Side-chain changes in a nanobody designed against a PTS EIIB domain

The surface covered by this nanobody is mostly helical. A nonpolar patch of methionine, leucine and isoleucine side chains lies beside a run of positively charged lysines, and a neighbouring helix adds a serine and glutamates. The surface belongs to a PTS EIIB type-2 domain-containing protein from Gammaproteobacteria, of which the sequence below may be a single domain. All structures and binding effects described here were predicted by computer, and none was measured.

Target sequence: MMKGLIVCRTGMGSSLMLKIKAQKIIDKHGWDIELEHDVLSGLATWQGIDFVLTMRDLTDEIEAAGFKAIGITDLMNSEEMETALISVIQGN

Starting nanobody (VHH): QVQLQESGGGLVQAGGSLRLSCVASGRIDDEWDNVWFRQAPGKERKFVAAIIDGRTFYAESVKGRFTISRDNAKNTVHLQMNSLKPEDTAVYYCHSDRDDTYESYWGKGTQVTVSS

Co-folded model of the target and the binder:
Amino acid sequence: MMKGLIVCRTGMGSSLMLKIKAQKIIDKHGWDIELEHDVLSGLATWQGIDFVLTMRDLTDEIEAAGFKAIGITDLMNSEEMETALISVIQGN
Amino acid sequence: QVQLQESGGGLVQAGGSLRLSCVASGRIDDEWDNVWFRQAPGKERKFVAAIIDGRTFYAESVKGRFTISRDNAKNTVHLQMNSLKPEDTAVYYCHSDRDDTYESYWGKGTQVTVSS
């Protein structure tokens, strides 16, 4: 069981929508990943997170806070999202 | 290939209403996810409302004021915007995607300006 956190800079609706899209891909592959979502300002309250999926422009800030960050450029690009999740599964 | 065209934007006073439409040139039906985004000058593009797997979702800032709907007969997605505020001023973009085929299309946007 891996635990992932989806983070957008603002707007809990955006991170929820991204989580829903990511969950569809996880379900398609049968991967053992648990997802939560939050805004960037809530990041410091999370523990036990194996990775953070986020927009590319936030990855440096998230890594500076002590989390492994995976960045995407287009939150509506399912292929990019799938590639990012595959990299997580493969230990990249 | 699907092309999306937004319409219904314009200038409106605070407290007013607008109805945005997004018309697709090809078939979009219940297999497609539909999302509205908006982008204010100098800001990132932000989620507004979505229909995903037949369920509706809204950004907290618009919940209770905006309603997304789809008319499959007309290949059209609507965004009804009520109780508009100056903070709603943005270019509104529609997006349609289908995860099982990786198809993803953006409209060109329609300007909404809410004056105080």

Residues are numbered sequentially along each chain, without an antibody numbering scheme, and every change was made in the binder. In the starting model, binder V35, I52, F57 and H95, with framework residues F37, F47 and W106, covered the nonpolar patch around target M17, I20 and M76. Binder D33, D53, D97 and D99 formed salt bridges with target K21, K24 or both, while binder Y102 reached the neighbouring helix.

1. The first variant combined D97->I, D99->E and Y102->I in CDR3. D97 had paired with target K21, D99 had bridged K21 and K24 and hydrogen-bonded to S78, and Y102 had met S78, E79 and E82. Predicted affinity decreased sharply from that of the starting design. No reliable pose emerged, so the loss could not be traced to a particular contact or change.

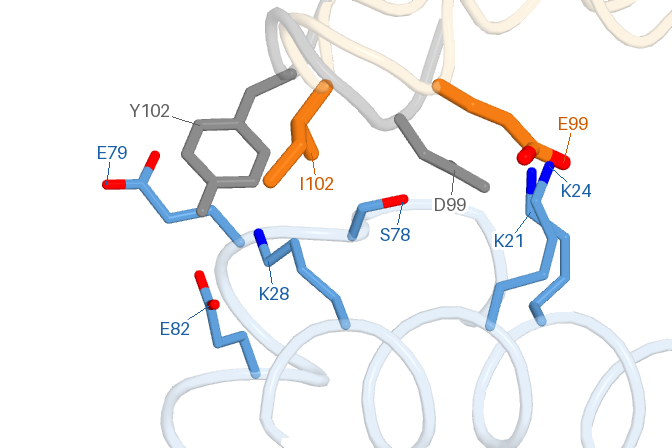
Y102->I and D99->E are overlaid on the earlier pose near target K21, K24, S78 and E82, with old side chains gray, new ones orange and target residues blue. Here and below, any dashes link polar atoms that lie close in one sampled model; a bond that most other predictions lack is treated as absent in the text.

2. D99->N removed the charge from a side chain that had formed salt bridges with target K21 and K24 and a hydrogen bond with S78. The change was predicted to be harmless, but offered no gain and was not kept. N99 held only the bond to S78. The lost bridges were apparently dispensable, perhaps because other binder aspartates still served both lysines.

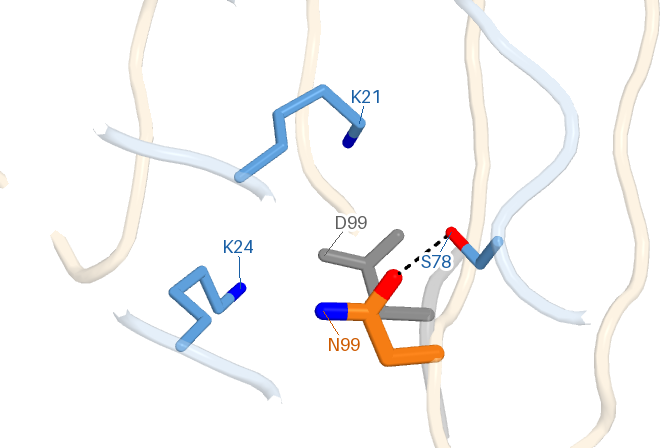
D99->N is shown with target K21, K24 and S78.

3. D97->W put a large aromatic side chain in place of the CDR3 acid that had paired with target K21. The modelled interface deteriorated, and the binder's position became uncertain. Tryptophan cannot form a salt bridge and needs much more room than aspartate, so either lost charge or added bulk may have been responsible.

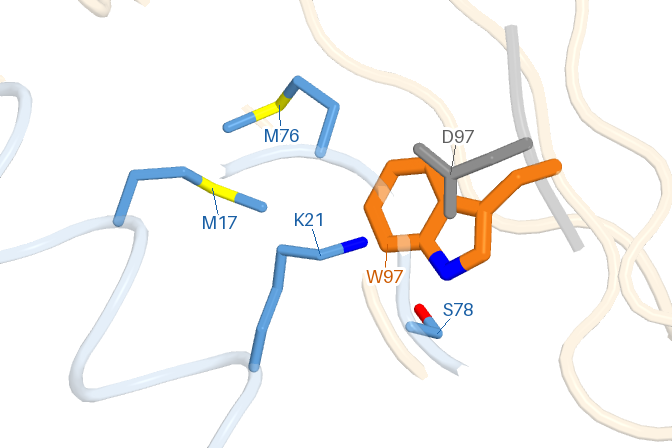
D97->W appears among target M17, K21, M76 and S78.

4. This variant carried F57->Y in CDR2 along with D97->F and D99->E. F57 had rested on target I20, D97 had paired with K21, and D99 had contacted K21, K24 and S78. The set was predicted to diminish binding and gave no dependable pose. An aromatic residue at position 97 was a plausible cause, given variant 3, though the other changes could have contributed.

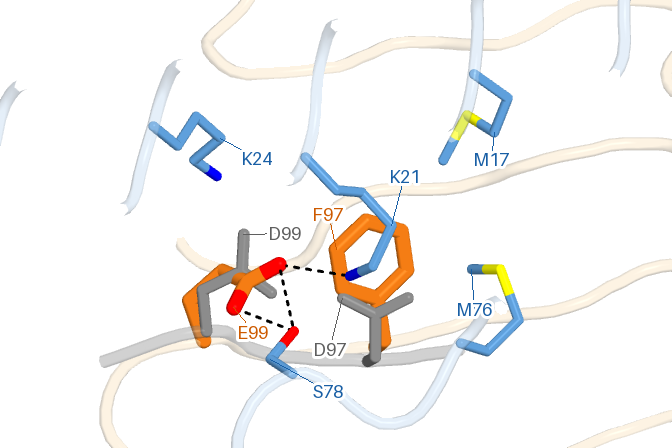
D99->E and D97->F are drawn with target M17, K21, K24, M76 and S78.

5. D53->Q replaced a CDR2 acid, salt-bridged to target K24, with a longer, neutral amide. Predicted affinity stayed about level, and the starting design remained the best design so far. Q53 lay against K24 without the charge pairing, and binder Y102 lost its contact with target S78. This salt bridge, too, seemed replaceable.

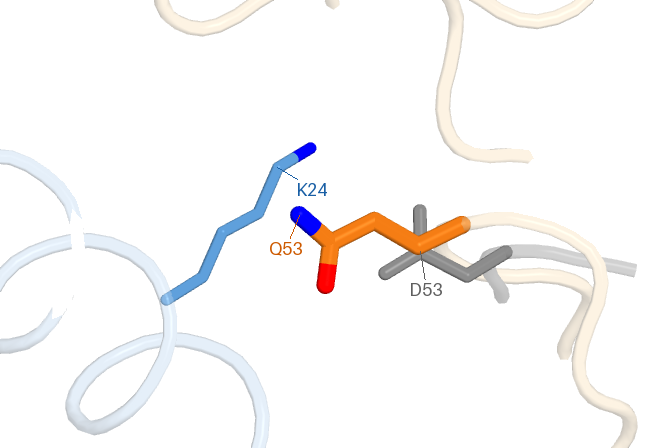
D53->Q is shown beside target K24.

6. I52->V, D97->E and D99->W came together. I52 in CDR2 had leaned on target I20, D97 had paired with K21, and D99 had engaged K21, K24 and S78. The modelled interface improved, and all three changes were carried forward. V52 touched target M17 as well as I20, E97 bridged K21 and hydrogen-bonded to S78, and W99 lay against K24 and K28.

Elsewhere, binder F57 gained contact with target L16, the binder's D100 backbone bonded to target K28, and binder Y102 settled against target E82. Binder V35 lost contact with target M17, and binder D53 lost its salt bridge to target K24. Glutamate's extra reach may have let it serve both partners, and a tryptophan ring suits the long hydrocarbon stems of lysines, but no single change could be credited.

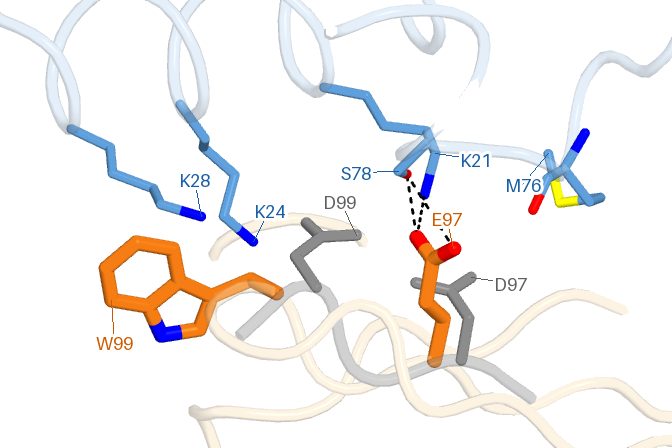
D99->W and D97->E appear with target K21, K24, K28, M76 and S78.

7. D100->E lengthened a CDR3 residue whose backbone had hydrogen-bonded to target K28. The change was predicted to be neutral relative to variant 6 and was not adopted. E100 made no lasting target contact, binder V35 traded target M76 for M17, and binder F57 left target L16. The backbone bond therefore appeared to matter little.

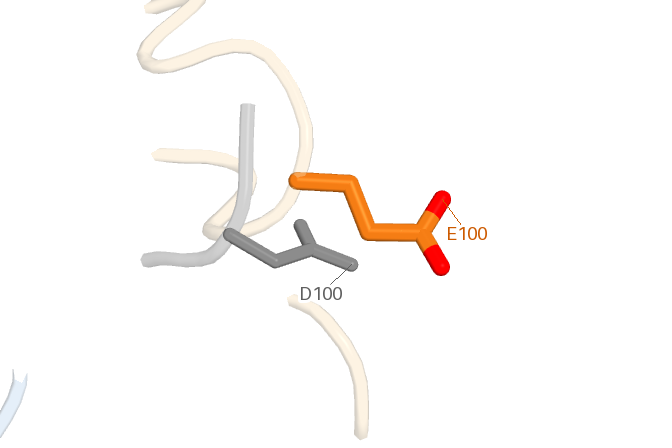
D100->E is shown with no target residue near enough to draw.

8. The next variant joined E97->D, W99->R and Y102->E. E97 had bonded to target K21 and S78, and W99 had covered K24 and K28. Y102 had nestled against target I25, S78, E79 and E82, with hydrogen bonds to K28 and E82. The combination was predicted to be very harmful, and no trustworthy pose was found. Arginine beside lysines may have been repelled, and both aromatic rings were gone, but these effects could not be separated.

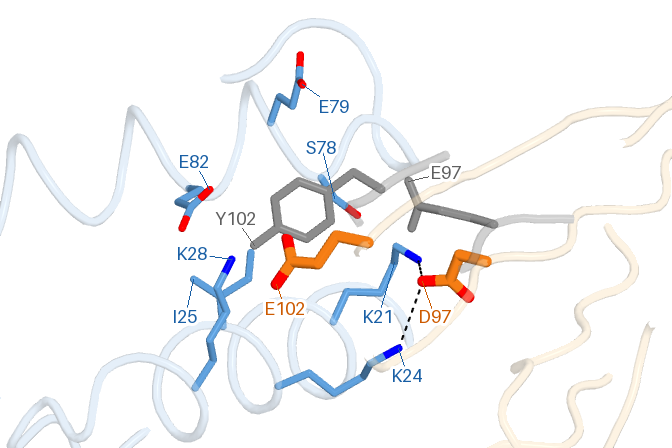
Y102->E and E97->D are drawn with target K21, K24, I25, K28, S78, E79 and E82.

9. Y102->Q altered only the tyrosine that had sat among target I25, S78 and E79 and hydrogen-bonded to K28 and E82. A large decrease in predicted affinity followed, leaving the binder without a clear placement. Glutamine can also make hydrogen bonds, which suggested that the site depended on the ring's broad face or the reach of its hydroxyl.

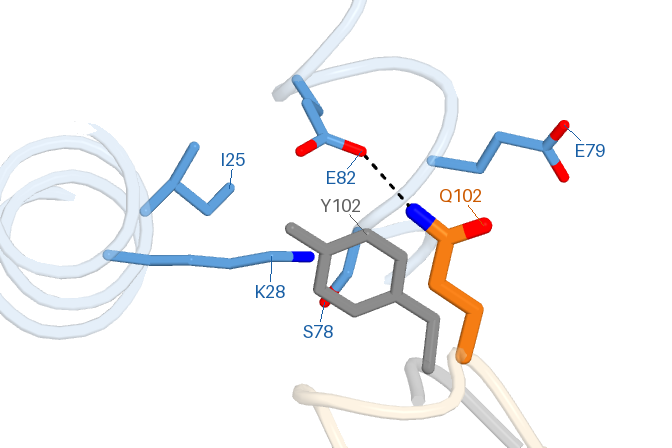
Y102->Q appears among target I25, K28, S78, E79 and E82.

10. D33->N in CDR1 accompanied V52->A and F57->N. D33 had bridged target K21 and K24, V52 had touched M17 and I20, and F57 had covered L16 and I20. The modelled interface deteriorated greatly, and its contacts could not be read reliably. Removing a charge while thinning the nonpolar cover probably weakened both kinds of interaction, in unknown proportions.

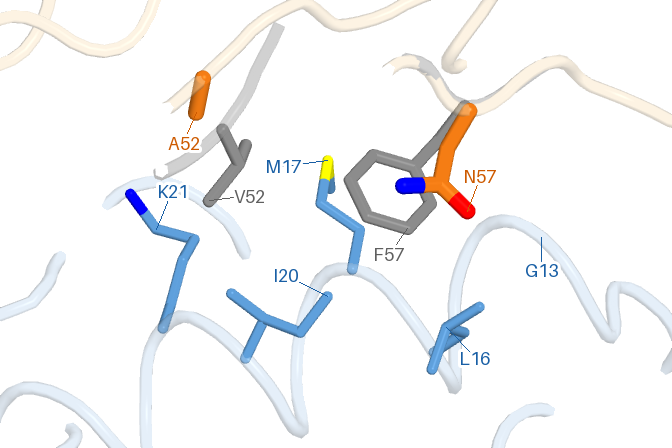
F57->N and V52->A are overlaid on the earlier pose with target G13, L16, M17, I20 and K21.

11. Y102->D placed a short acid where tyrosine had spanned target I25, K28, S78, E79 and E82. It was predicted to diminish binding severely, and no convincing pose resulted. Although aspartate might pair with K28, it offers little surface to I25 and would probably be repelled by the target's glutamates.

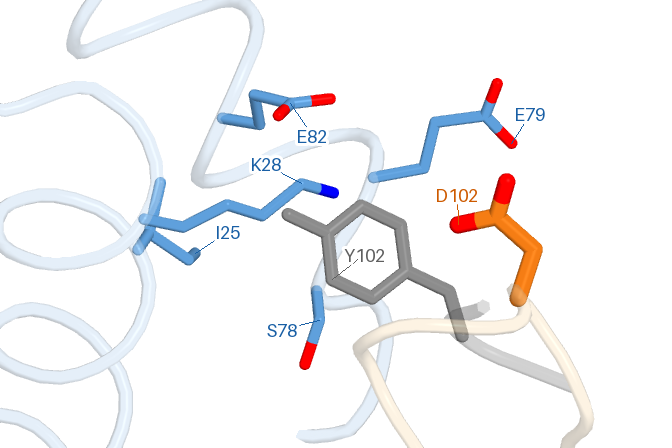
Y102->D is laid onto the earlier pose beside target I25, K28, S78, E79 and E82.

12. V52->G removed the side chain that had rested on target M17 and I20. Predicted affinity decreased steeply, and the arrangement of the complex was uncertain. Glycine probably left a gap over the nonpolar patch, and its flexibility may also have loosened CDR2.

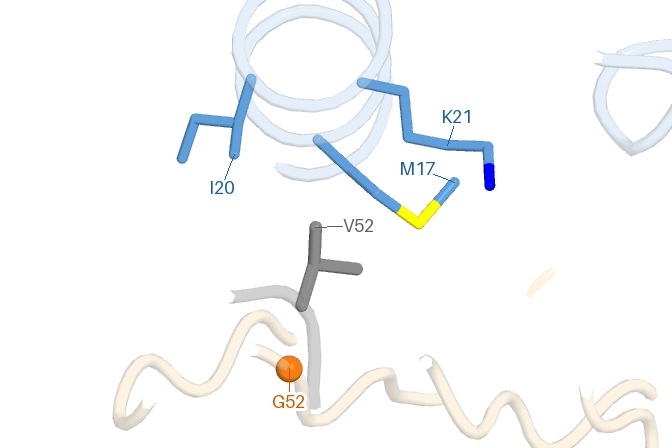
V52->G is superimposed on the earlier pose with target M17, I20 and K21.

13. A50->V, D53->Q and F57->N all fell in CDR2, where A50 had touched target M17, D53 had lain against K24, and F57 had met L16 and I20. Together they were predicted to be highly harmful, with no reliable pose. Since D53->Q had been tolerated in the starting design, crowding at position 50 or a polar amide at 57 seemed likelier causes, though neither was tested alone.

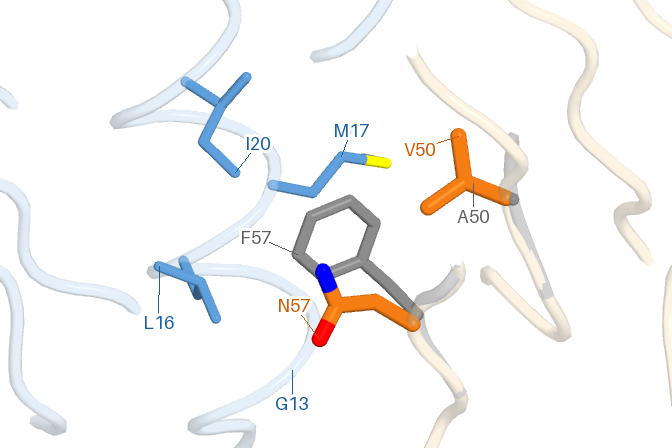
F57->N and A50->V are overlaid on the earlier pose near target G13, L16, M17 and I20.

14. D33->G, D53->R and D100->Y replaced three binder acids. D33 had paired with target K21 and K24, D53 had touched K24, and the D100 backbone had bonded to K28. The modelled interface deteriorated badly, and the binder could not be placed with confidence. One plausible reading was that losing acids and adding an arginine made a poor electrostatic match for the target's lysines.

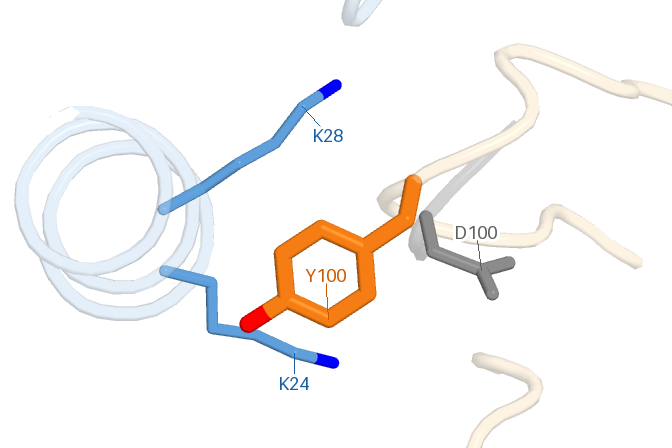
D100->Y is laid onto the earlier pose beside target K24 and K28.

15. V35->F in CDR1 came with D53->S and Y102->E. V35 had touched target M76, D53 had leaned on K24, and Y102 had filled the site between I25, K28 and the helix bearing E82. Predicted affinity decreased greatly, and no dependable pose remained. Judging from variants 9 and 11, losing the tyrosine could have sufficed, so little could be learned about the other changes.

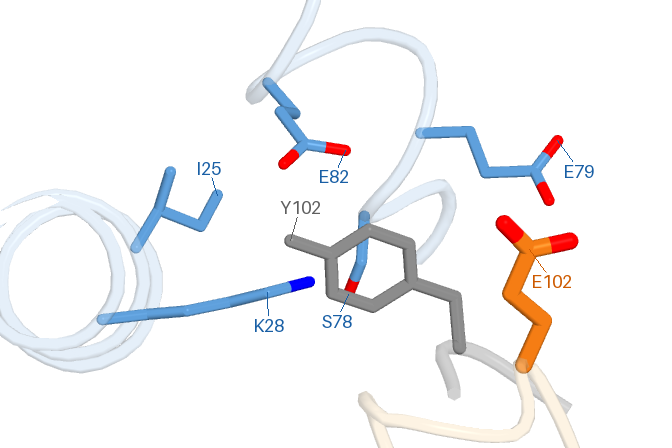
Y102->E is shown with target I25, K28, S78, E79 and E82.

16. F57->V put a small, branched side chain in place of the ring that had lain on target L16 and I20. The change was predicted to boost binding strongly over variant 6, and this became the best design so far. V57 contacted target G13 and L16, while binder V52 gained contact with target K21. Valine may have let CDR2 fit the helix more closely while keeping the contact nonpolar.

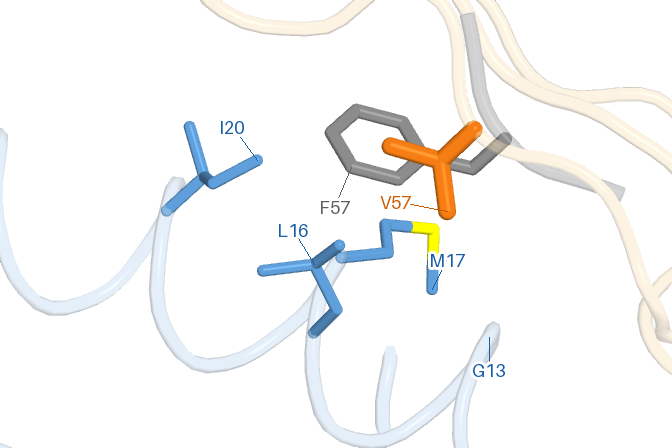
F57->V appears with target G13, L16, M17 and I20.

17. D100->Q exchanged an acid for an amide at the position whose backbone had bonded to target K28. Predicted affinity was essentially unchanged from variant 16, so D100 stayed. Q100 only grazed K28. As in variant 7, this side chain seemed to contribute little to the interface.

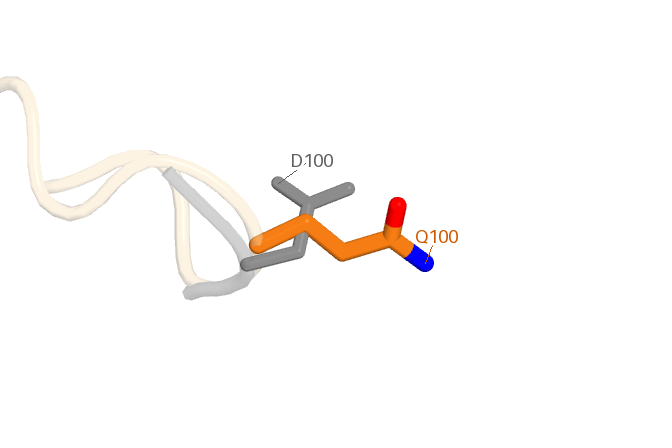
D100->Q is drawn without target residues, as none is close enough.

18. V52->I, W99->E and D100->E were made together. V52 had touched target M17, I20 and K21, W99 had covered K24 and K28, and the D100 backbone had bonded to K28. The variant was predicted to be harmful and was set aside. I52 kept valine's partners, E99 lay against target K24 and formed a salt bridge with it, and E100 scarcely reached K28. Binder D33 lost its bridge to target K21, and binder Y102 lost contact with target I25. Removal of the tryptophan seemed the likeliest cause, although it was not isolated.

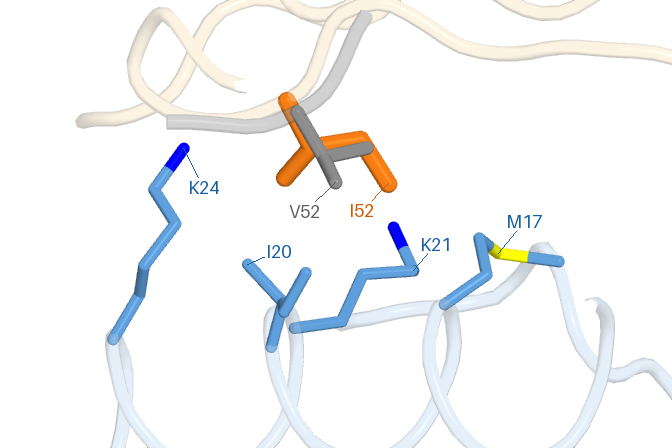
V52->I is shown with target M17, I20, K21 and K24.

The best design overall was variant 16, which carried I52->V, F57->V, D97->E and D99->W. Its interface was modelled with confidence, and its predicted binding was far better than that of the starting design.

Final sequence: QVQLQESGGGLVQAGGSLRLSCVASGRIDDEWDNVWFRQAPGKERKFVAAIVDGRTVYAESVKGRFTISRDNAKNTVHLQMNSLKPEDTAVYYCHSERWDTYESYWGKGTQVTVSS

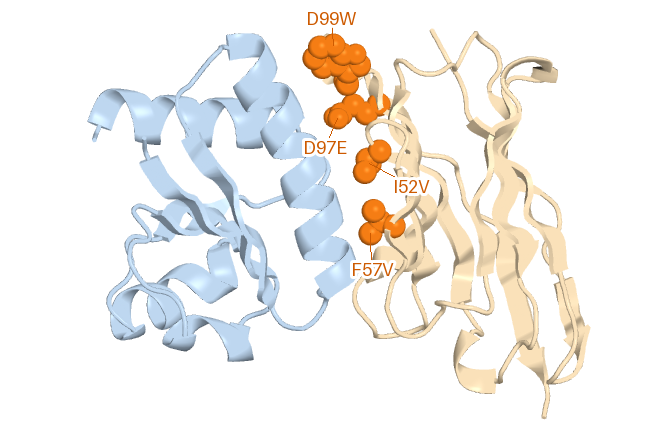
The whole final complex is shown with the target pale blue, the binder pale orange and the side chains that differ from the start as orange spheres.

Over the target's nonpolar patch, the predictions favored compact hydrophobic side chains: valine at binder position 52 against target M17 and I20, and valine at 57 against target G13 and L16. Binder V35, F37, F47, A50, H95 and W106 completed the cover of target M17 and M76, though none was changed alone. At binder position 102 the predictions favored tyrosine, which supplied both a ring for packing and hydrogen bonds to target K28 and E82.

Along the target's lysines, the favored arrangement had aspartate at binder position 33, glutamate at 97 and tryptophan at 99, with the caveat that most of this evidence came from combined changes. Not every lysine contact needed an acid: neutral amides were tolerated at binder positions 53 and 99 in the starting design, and later at 100. The clearest changes to avoid, each predicted to be harmful alone, were glutamine or aspartate at 102, glycine at 52 and tryptophan at 97.